Q: An aspartate on the target, protein N-terminal glutamine amidohydrolase from aphids (Aphidomorpha), sits among the heavy-chain loops of an antibody Fv.

The target sequence is: MSSESEQSSSLVIPQKSDCMYTACFCEENIWQLAKLILDLNKSTPNMKCYVIFVSNYNKCVHLWNQNSSHNEGLVFWDYHVFLIVQHLDNTLVFDMDTRLPFPVPFAQYAKEAIREEFKESHSKRYFKVVDADVFVAQFSSDRNHMIEEGGWMSPPPPYPPILNEDKVHNLDNFISMDPSNEFGPVLNLEEFKARFS

The starting Fv is: VH: QVQLVQSGAEVKKPGASVKVSCKAFGYTSDLFNTHWVRQAPGQGLEWVGWISFYNGQTRYAQKFQGRVTMTRDTSISTAYMELSRLRSDDTAVYYCARREFLTVEIVESWGQGTMVTVSS VL: DIQMTQSPSSVSASVGDRVTIACQASQYITNELNWYQQRPGKAPQLLIYAASSLQSGVPSRFSGSGSGTDFTLTINSLQPEDFATYYCQQTDSNPVTFGGGTKLEIK

The two are predicted to dock like this:
């Protein structure tokens, strides 16, 4: 077993405290994380990296074991963004806002954070799977969705807005669960579990 | 194995600035953050901030925002922390630290500390 | 900011004793909880990372446990070299924060 072979086959993962994080800017947190992981792993063979948007028509999706005061960490998001990395038969989830480990195995995240659908059909959650390279290259945000009368809903990141040269604000196109499949396929919960389990 | 060596002790007057260096020896990588942590005499540990050696991004604790600047020079594997408008309560040992992930093994390195004394 | 409350602030103990040190976070954190040992005049040294994982080279008499907001460092059968100050540290969120420390002294 050569040292070159071992080193080139290892996934390089940043510590959570070493990542850029700004509360309420989950898509920008994951943009920064995706870019970092892709850069750290340029030479890592057979690594696949996906940005996941979870949302629905009503912009109300539940997840457990999120950072909240609820005893089971239940949060209702209008949308949420997390990262999946697949390497050497491991599927790892990076959610910057979960109580679960960073990273956490997909099976555990599915069981403990995602869980099952509620009975009401309007509460069903959809998962858009975006190649991380695509998200990093094409995402742009002017952050105006976080501005209300009287100022910012939450303090913005300390870095300039992410603006890719050929794109204008397109956050809503990533959040949309419209069956057009812009930026990637939109999966229901069962399809999502099957895709990553 | 990475060894972090910091610049020597400094004595400063209130209002002055100090710049502490942290040079990495042995295997070096640009892929991780350098953290700065201080400890006043007889007191606990206080995080000042970090700088990414990879892209130069920084995060500072709020209490130091506006007075601290962290920089790095990747060509000589050195991180810097500059603290301005010094006060007597900035008297502390300042440490640099970094954690490296190459496999499942964690390697964490701390500098030896730099005593900064602020007195009139 | 996440505040880390560490108790007790000091402990007097004898060689061979078992000591338990507690650390409580002001909100739920992931498994991003570290334990450090600091000997007088020295930089801190990592003992435990990810709440319960023992750093390479650290004696097995050290163990970490806990999840959520409540974490514990246990030292079984104290040795003379274990008399030092111990800090917990959360790395879940910036700013990174430390507990106030627990000074372990020889009785």
């Amino acid at each position: 077993m050569s040292s070159e072979s071992e080193q080139s086959s290892s996934l390089v993962i940043p510590q959570k405290s070493d990542c850029m994080y700004t509360a309420c800017f989950c898509e920008e947190n994951i943009w920064q994380l995706a870019k970092l992981i892709l850069d750290l792993n340029k030479s890592t063979p057979n690594m696949k990296c996906y940005v996941i948007f979870v949302s629905n028509y009503n912009k109300c999706v539940h997840l457990w074991n999120q950072n909240s005061s609820h005893n089971e960490g239940l949060v209702f998001w209008d949308y949420h963004v997390f990262l999946i990395v697949q390497h050497l038969d491991n599927t790892l989830v990076f959610d910057m806002d979960t109580r679960l480990p960073f990273p956490v195995p997909f099976a555990q995240y599915a069981k403990e954070a995602i869980r099952e659908e509620f009975k009401e059909s309007h509460s069903k959650r959809y998962f858009k799977v975006v190649d991380a390279d695509v998200f990093v290259a094409q995402f742009s945000s002017d952050r105006n969705h976080m501005i209300e009368e009287g100022g910012w809903m939450s303090p913005p990141p300390p870095y300039p807005p992410i603006l890719n040269e050929d794109k204008v604000h397109n956050l809503d196109n990533f959040i949309s669960m419209d069956p057009s499949n812009e930026f990637g396929p939109v999966l229901n919960l069962e399809e999502f579990k099957a895709r990553f389990s | 194995q990475v060894q972090l060596v910091q610049s020597g002790a400094e004595v400063k007057k209130p209002g002055a600035s100090v710049k502490v260096s942290c040079k990495a020896f042995g295997y070096t990588s640009d892929l991780f953050n350098t953290h700065w942590v201080r400890q006043a005499p007889g007191q606990g540990l206080e995080w000042v901030g970090w700088i990414s050696f990879y892209n130069g991004q920084t995060r500072y604790a709020q209490k130091f925002q506006g007075r601290v600047t962290m920089t790095r020079d990747t060509s000589i594997s050195t991180a810097y922390m500059e603290l301005s408008r010094l006060r007597s309560d900035d008297t502390a040992v300042y440490y640099c630290a970094r954690r490296e992930f190459l496999t499942v093994e964690i390697v964490e390195s701390w500098g030896q500390g730099t005593m900064v004394t602020v007195s009139s | 900011d996440i505040q880390m409350t560490q108790s007790p602030s000091s402990v007097s103990a004898s060689v061979g004793d078992r000591v338990t040190i507690a650390c409580q976070a002001s909100q739920y954190i992931t498994n991003e909880l570290n334990w450090y040992q600091q000997r007088p005049g020295k930089a801190p040294q990592l003992l435990i990372y990810a709440a319960s994982s023992l750093q390479s080279g650290v004696p097995s008499r050290f163990s970490g446990s806990g999840s959520g907001t409540d974490f514990t460092l246990t030292i079984n059968s104290l040795q003379p070299e274990d008399f030092a100050t111990y800090y917990c540290q959360q790395t879940d969120s910036n700013p990174v924060t430390f507990g106030g420390g627990t000074k372990l002294e020889i009785k």

How is that aspartate held?

A: It is target D18, and it hydrogen-bonds with heavy-chain N33 and H35 while heavy-chain W50 rests against it. Numbering runs sequentially along each chain. All structures and binding outcomes here are computed, not measured.

Q: Heavy-chain N33, in CDR-H1, bonds to both the side chain and backbone of target D18. How does N33→D affect the thermodynamic favourability of binding?

A: Predicted favourability drops sharply, so the starting design remains the current lead. No reliable pose emerges, but a carboxylate would probably repel target D18, and it lacks the amide's hydrogen-bond donor.

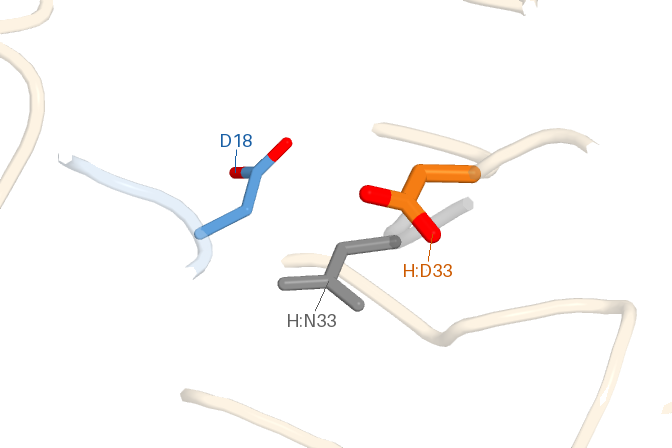
Heavy-chain N33→D beside target D18, with the old side chain gray, the new one orange and the target blue. Only one of the repeated predictions is pictured each time, with dashes for its possible hydrogen bonds; the text follows the consensus of the predictions, so the two can differ.

Q: Light-chain T30, in CDR-L1, lies against target K16, R99 and L100. Does the T30→M mutant outperform the current lead?

A: No, it is predicted to underperform badly. Its placement is uncertain, though methionine may be too long for the space threonine occupies.

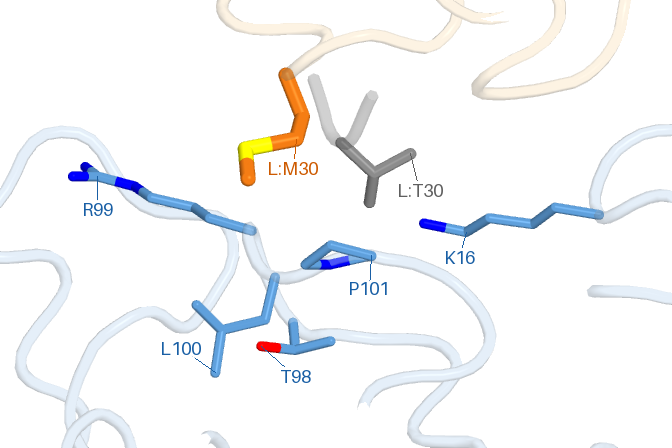
Light-chain T30→M with target K16 and T98 to P101.

Q: Light-chain T91, in CDR-L3, touches target S17, and their backbones share a hydrogen bond. Would T91→V make binding worse or better?

A: Worse, by prediction, with no dependable pose. Valine keeps roughly the same shape, which suggests that threonine's hydroxyl matters, perhaps in positioning the loop.

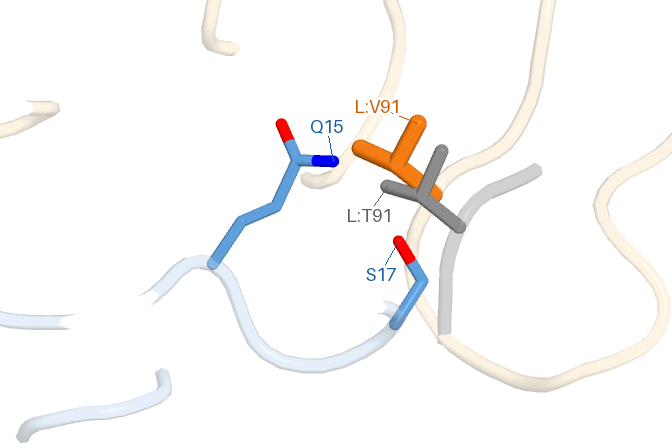
Light-chain T91→V with target Q15 and S17.

Q: Back at light-chain T30, beside target K16, R99 and L100, what does T30→H do to the favourability of binding?

A: Computed favourability falls steeply. The new contacts are unresolved, but a rigid ring could crowd these target residues.

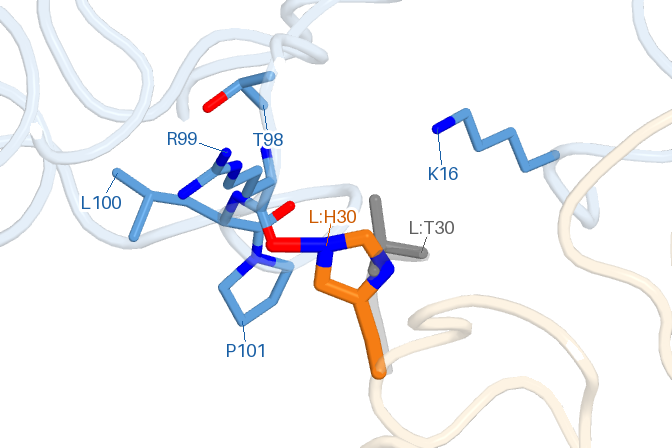
Light-chain T30→H with target K16 and T98 to P101.

Q: Is it correct to say that light-chain T30→N, facing that same patch, beats the current lead?

A: No, it is predicted to bind less well, though the loss is smaller than with methionine or histidine. Again the pose is unclear. Asparagine's smaller size may limit the damage without reproducing threonine's compact, branched fit.

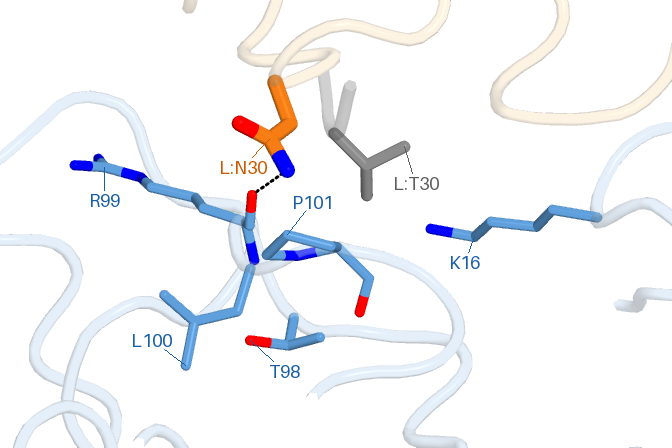
Light-chain T30→N with target K16 and T98 to P101.

Q: Hypothetically, would heavy-chain N33→I, replacing the amide bonded to target D18, help or hurt?

A: It hurts predicted binding, though less than aspartate does. There is no trustworthy pose, but isoleucine presumably gives up the side-chain hydrogen bonds without adding charge repulsion.

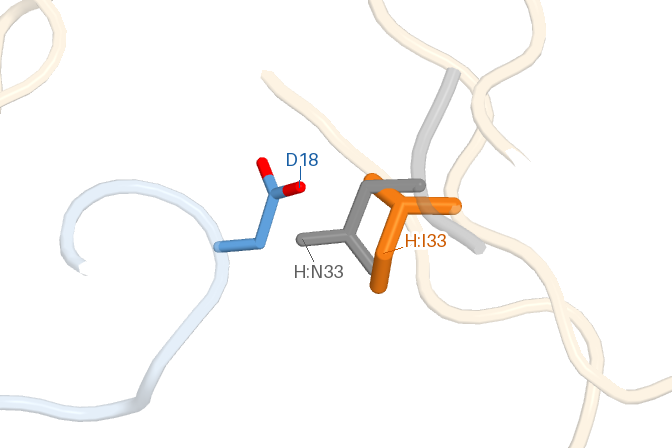
Heavy-chain N33→I with target D18.

Q: Heavy-chain W50, in CDR-H2, covers target D18 and M20 and hydrogen-bonds to the target S17 backbone. How does binding respond to W50→T?

A: It is modelled as far less favourable, and the complex cannot be placed reliably. Threonine is probably too short to supply either the indole's broad surface or its hydrogen bond.

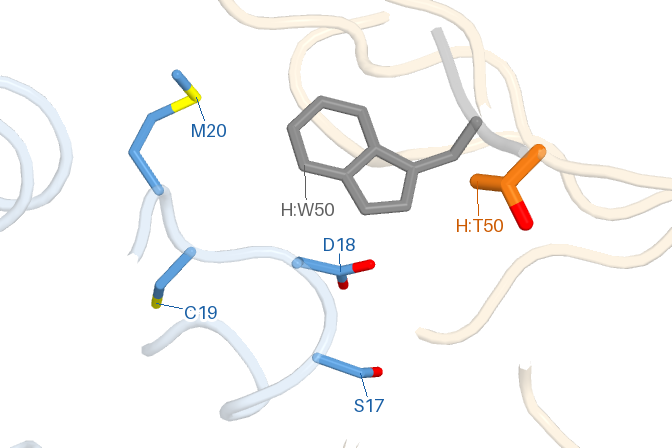
Heavy-chain W50→T with target S17 to M20.

Q: Heavy-chain L102, in CDR-H3, has no consistent contact with the target. Does L102→Y outperform the current lead?

A: Yes, it is predicted to bind better, and this mutant becomes the current lead. The backbone of heavy-chain Y102 hydrogen-bonds with that of target I13. Since the ring takes no part in that bond, it may help indirectly, by changing how the loop sits.

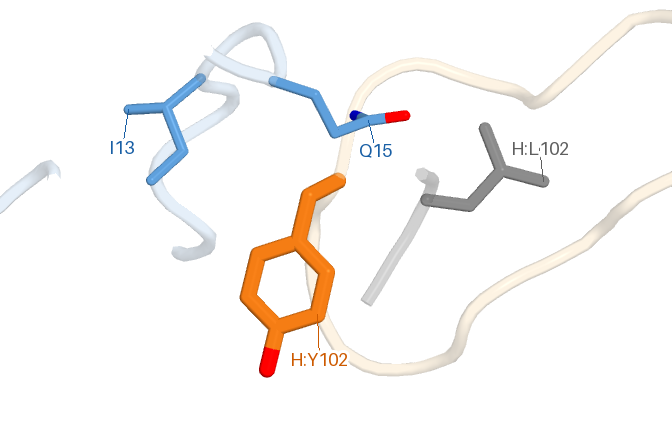
Heavy-chain L102→Y with target I13 and Q15, the old binder overlaid on the new pose.

Q: Heavy-chain L31, in CDR-H1, leans on L40 in a target helix. Would L31→K make binding worse or better?

A: Much better in the prediction, so it joins heavy-chain Y102 in the current lead. Lysine still lies against target L40 and adds a hydrogen bond to its backbone. Nearby, heavy-chain Y54 trades its hydrogen bond to target D39 for contact with target L40. Lysine likely suits this spot because its hydrocarbon stem preserves packing while its amine reaches a carbonyl.

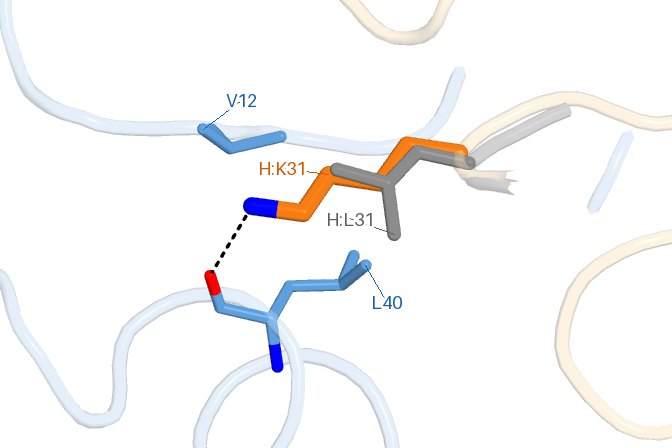
Heavy-chain L31→K with target V12 and L40.

Q: Light-chain D92, in CDR-L3, sits against target K16 and forms a salt bridge with it. How does D92→Y affect favourability?

A: The predicted effect is a large drop. Tyrosine contacts target R99 and hydrogen-bonds to the backbones of target T98 and R99, while its own backbone bonds to target K16. However, the salt bridge disappears, as does the bond from heavy-chain K31 to target L40. The new contacts apparently cannot make up for those losses.

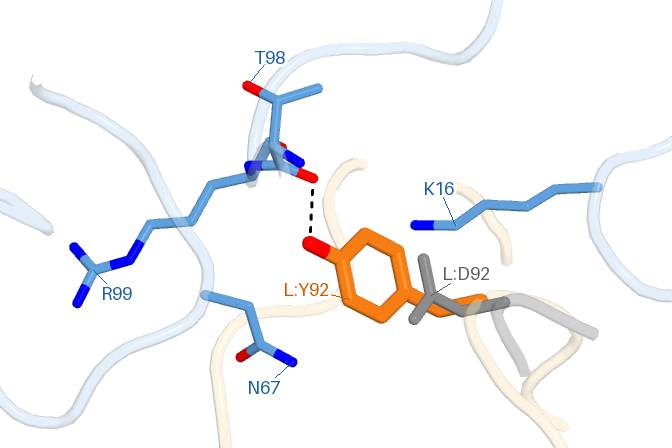
Light-chain D92→Y with target K16, N67, T98 and R99.

Q: Light-chain E32, in CDR-L1, only grazes target Q15, K16, S17 and F102 in the current lead. Does the E32→D mutant do better?

A: No, its computed binding is far worse. Aspartate keeps no regular target contact. Heavy-chain T103 now meets target I13, but heavy-chain Y102 loses its bond there, and light-chain D92 fits less closely against target K16. Glutamate's extra reach may hold its charge near that lysine, although such faint contacts hardly explain so large a loss.

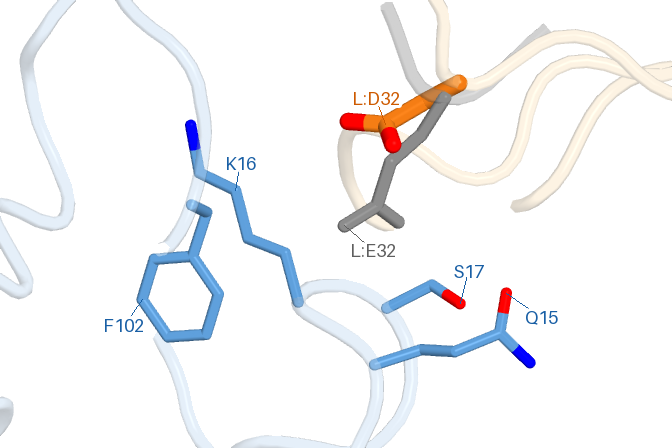
Light-chain E32→D with target Q15, K16, S17 and F102.

Q: Heavy-chain R59, in CDR-H2, lies along target M20 and P158 and hydrogen-bonds to the target Y21 backbone. Would R59→G weaken or strengthen binding?

A: It is expected to weaken it. Glycine retains none of those contacts. Light-chain T91 also swaps its backbone bond with target S17 for simple contact, and light-chain D92 loses packing against target K16. The long arginine probably helps steady the whole pose.

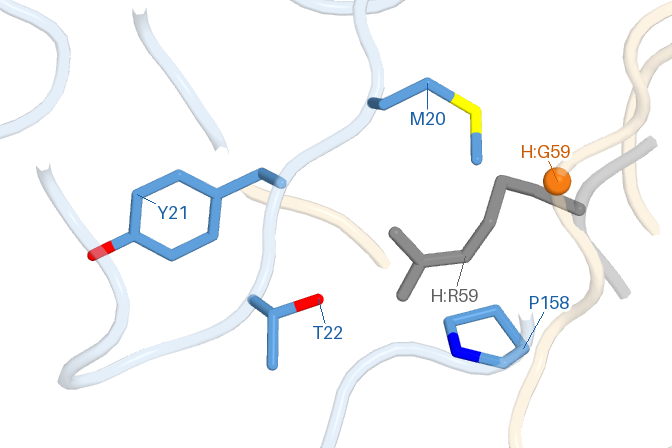
Heavy-chain R59→G with target M20, Y21, T22 and P158.

Q: In the current lead, heavy-chain W50 spans target D18, C19 and M20 and bonds to the target S17 backbone. What happens to favourability with W50→H?

A: It is predicted to plunge, leaving no convincing pose. Histidine offers a ring and a hydrogen-bond donor, so this result, alongside threonine's, suggests that the indole's full size matters.

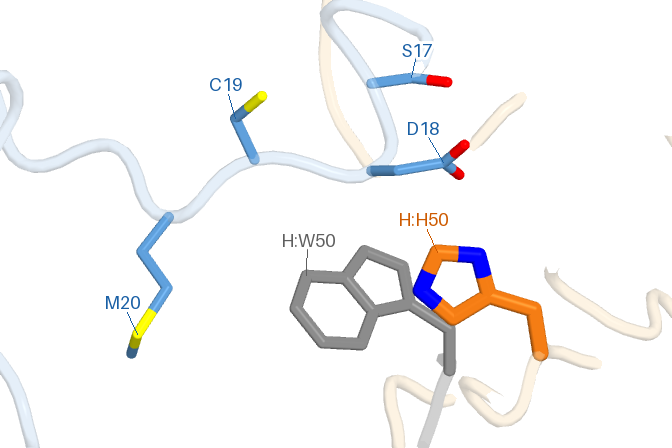
Heavy-chain W50→H with target S17 to M20.

Q: Light-chain V96, in CDR-L3, just brushes target S17. Does V96→S surpass the current lead?

A: No, its predicted binding is poorer. Serine makes no lasting target contact. Heavy-chain R99 gains a hydrogen bond to target S17 and a salt bridge with target D18, while heavy-chain F101 loses contact with that aspartate. Valine may support the neighbouring loops, but the contacts leave the cause unclear.

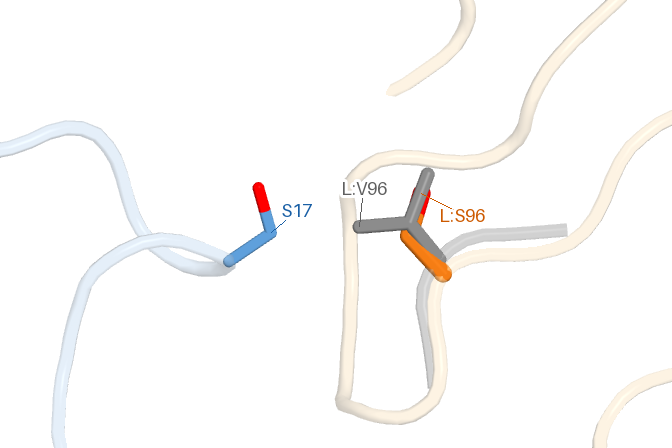
Light-chain V96→S with target S17.

Q: Heavy-chain K31 touches target L40 and bonds to its backbone. Would K31→F be worse or better?

A: Far worse, according to the prediction. Phenylalanine touches target L40 without the hydrogen bond, and heavy-chain Y54 leaves that leucine to bond with target D39 again. Heavy-chain Y102 loses its bond to target I13, while heavy-chain T103 gains one to the target L11 backbone. With leucine and phenylalanine both trailing lysine, hydrophobic contact alone seems insufficient.

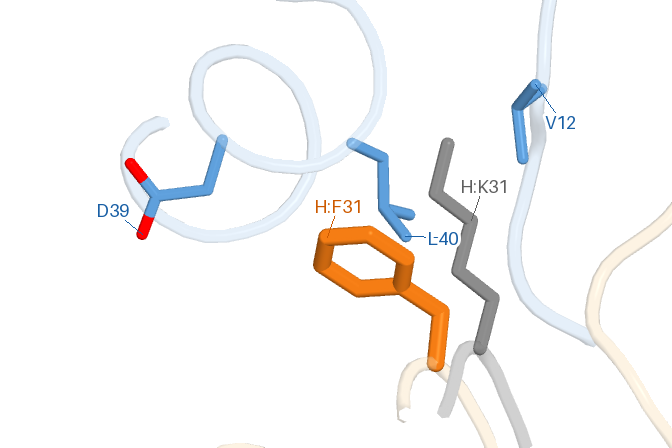
Heavy-chain K31→F with target V12, D39 and L40.

Q: Heavy-chain V104, in CDR-H3, makes glancing contact with target Q7. How does V104→T affect the favourability of binding?

A: It is essentially unaffected in the prediction, so valine stays. Threonine merely skims target S10, and this peripheral position seems to accept either side chain.

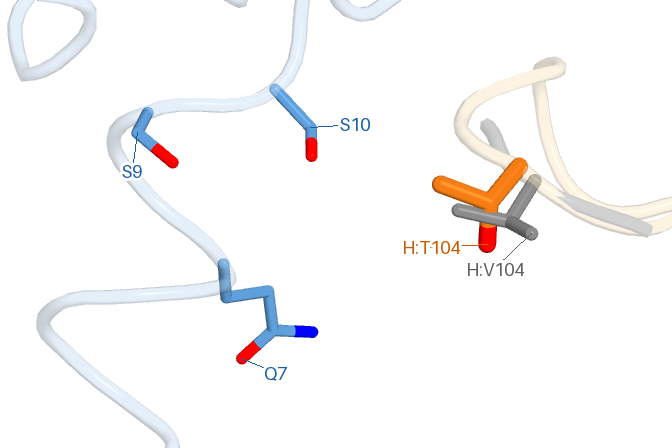
Heavy-chain V104→T with target Q7, S9 and S10.

Q: Heavy-chain Y102 pairs backbone to backbone with target I13. Does the Y102→V mutant outperform the current lead?

A: No, predicted binding is on par, and tyrosine is kept. Valine only brushes target L11 and I13. Light-chain T30 gains contact with target L100, while heavy-chain Y54 loses contact with target L36. Neither the ring nor the backbone bond appears essential, and the contacts do not explain why leucine fares worse.

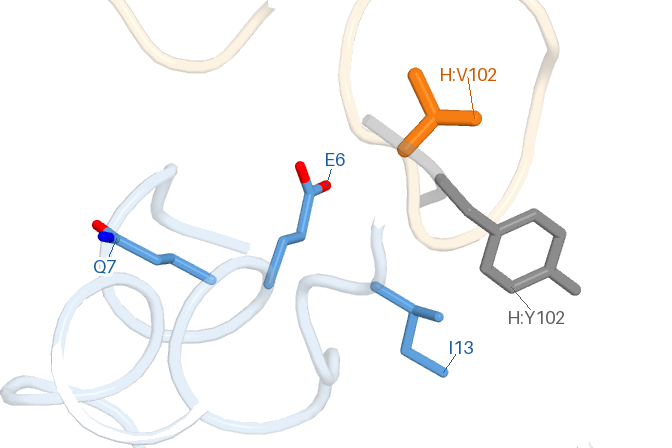
Heavy-chain Y102→V with target E6, Q7 and I13.

Q: Which design ranks highest overall?

A: The one carrying the heavy-chain substitutions L31→K and L102→Y. It is predicted to bind far better than the start, with moderate confidence in the modelled interface.

Its sequence is: VH: QVQLVQSGAEVKKPGASVKVSCKAFGYTSDKFNTHWVRQAPGQGLEWVGWISFYNGQTRYAQKFQGRVTMTRDTSISTAYMELSRLRSDDTAVYYCARREFYTVEIVESWGQGTMVTVSS VL: DIQMTQSPSSVSASVGDRVTIACQASQYITNELNWYQQRPGKAPQLLIYAASSLQSGVPSRFSGSGSGTDFTLTINSLQPEDFATYYCQQTDSNPVTFGGGTKLEIK

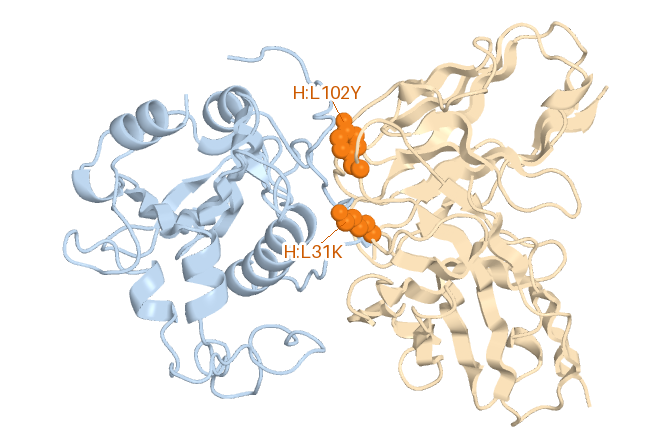
The whole final complex, with the target pale blue, the binder pale orange and side chains that differ from the start as orange spheres.

Q: What does this target want from a binder?

A: The predictions favour a close fit around target K16 to M20. On the heavy chain, that means a neutral hydrogen-bonding amide at N33, a full indole at W50 and the long reach of R59. Facing target L40, heavy-chain K31 offers a side chain that both packs and donates a hydrogen bond. There is more freedom at heavy-chain 102, where tyrosine or valine serves, and at 104, where valine or threonine does.

On the light chain, the predictions favour acidic D92 and the longer acid E32 near target K16, compact threonines at 30 and 91, and nonpolar V96. They argue against placing negative charge at heavy-chain 33 beside target D18, enlarging light-chain T30, shrinking the large residues over target M20, or trading the target K16 salt bridge for neutral contacts.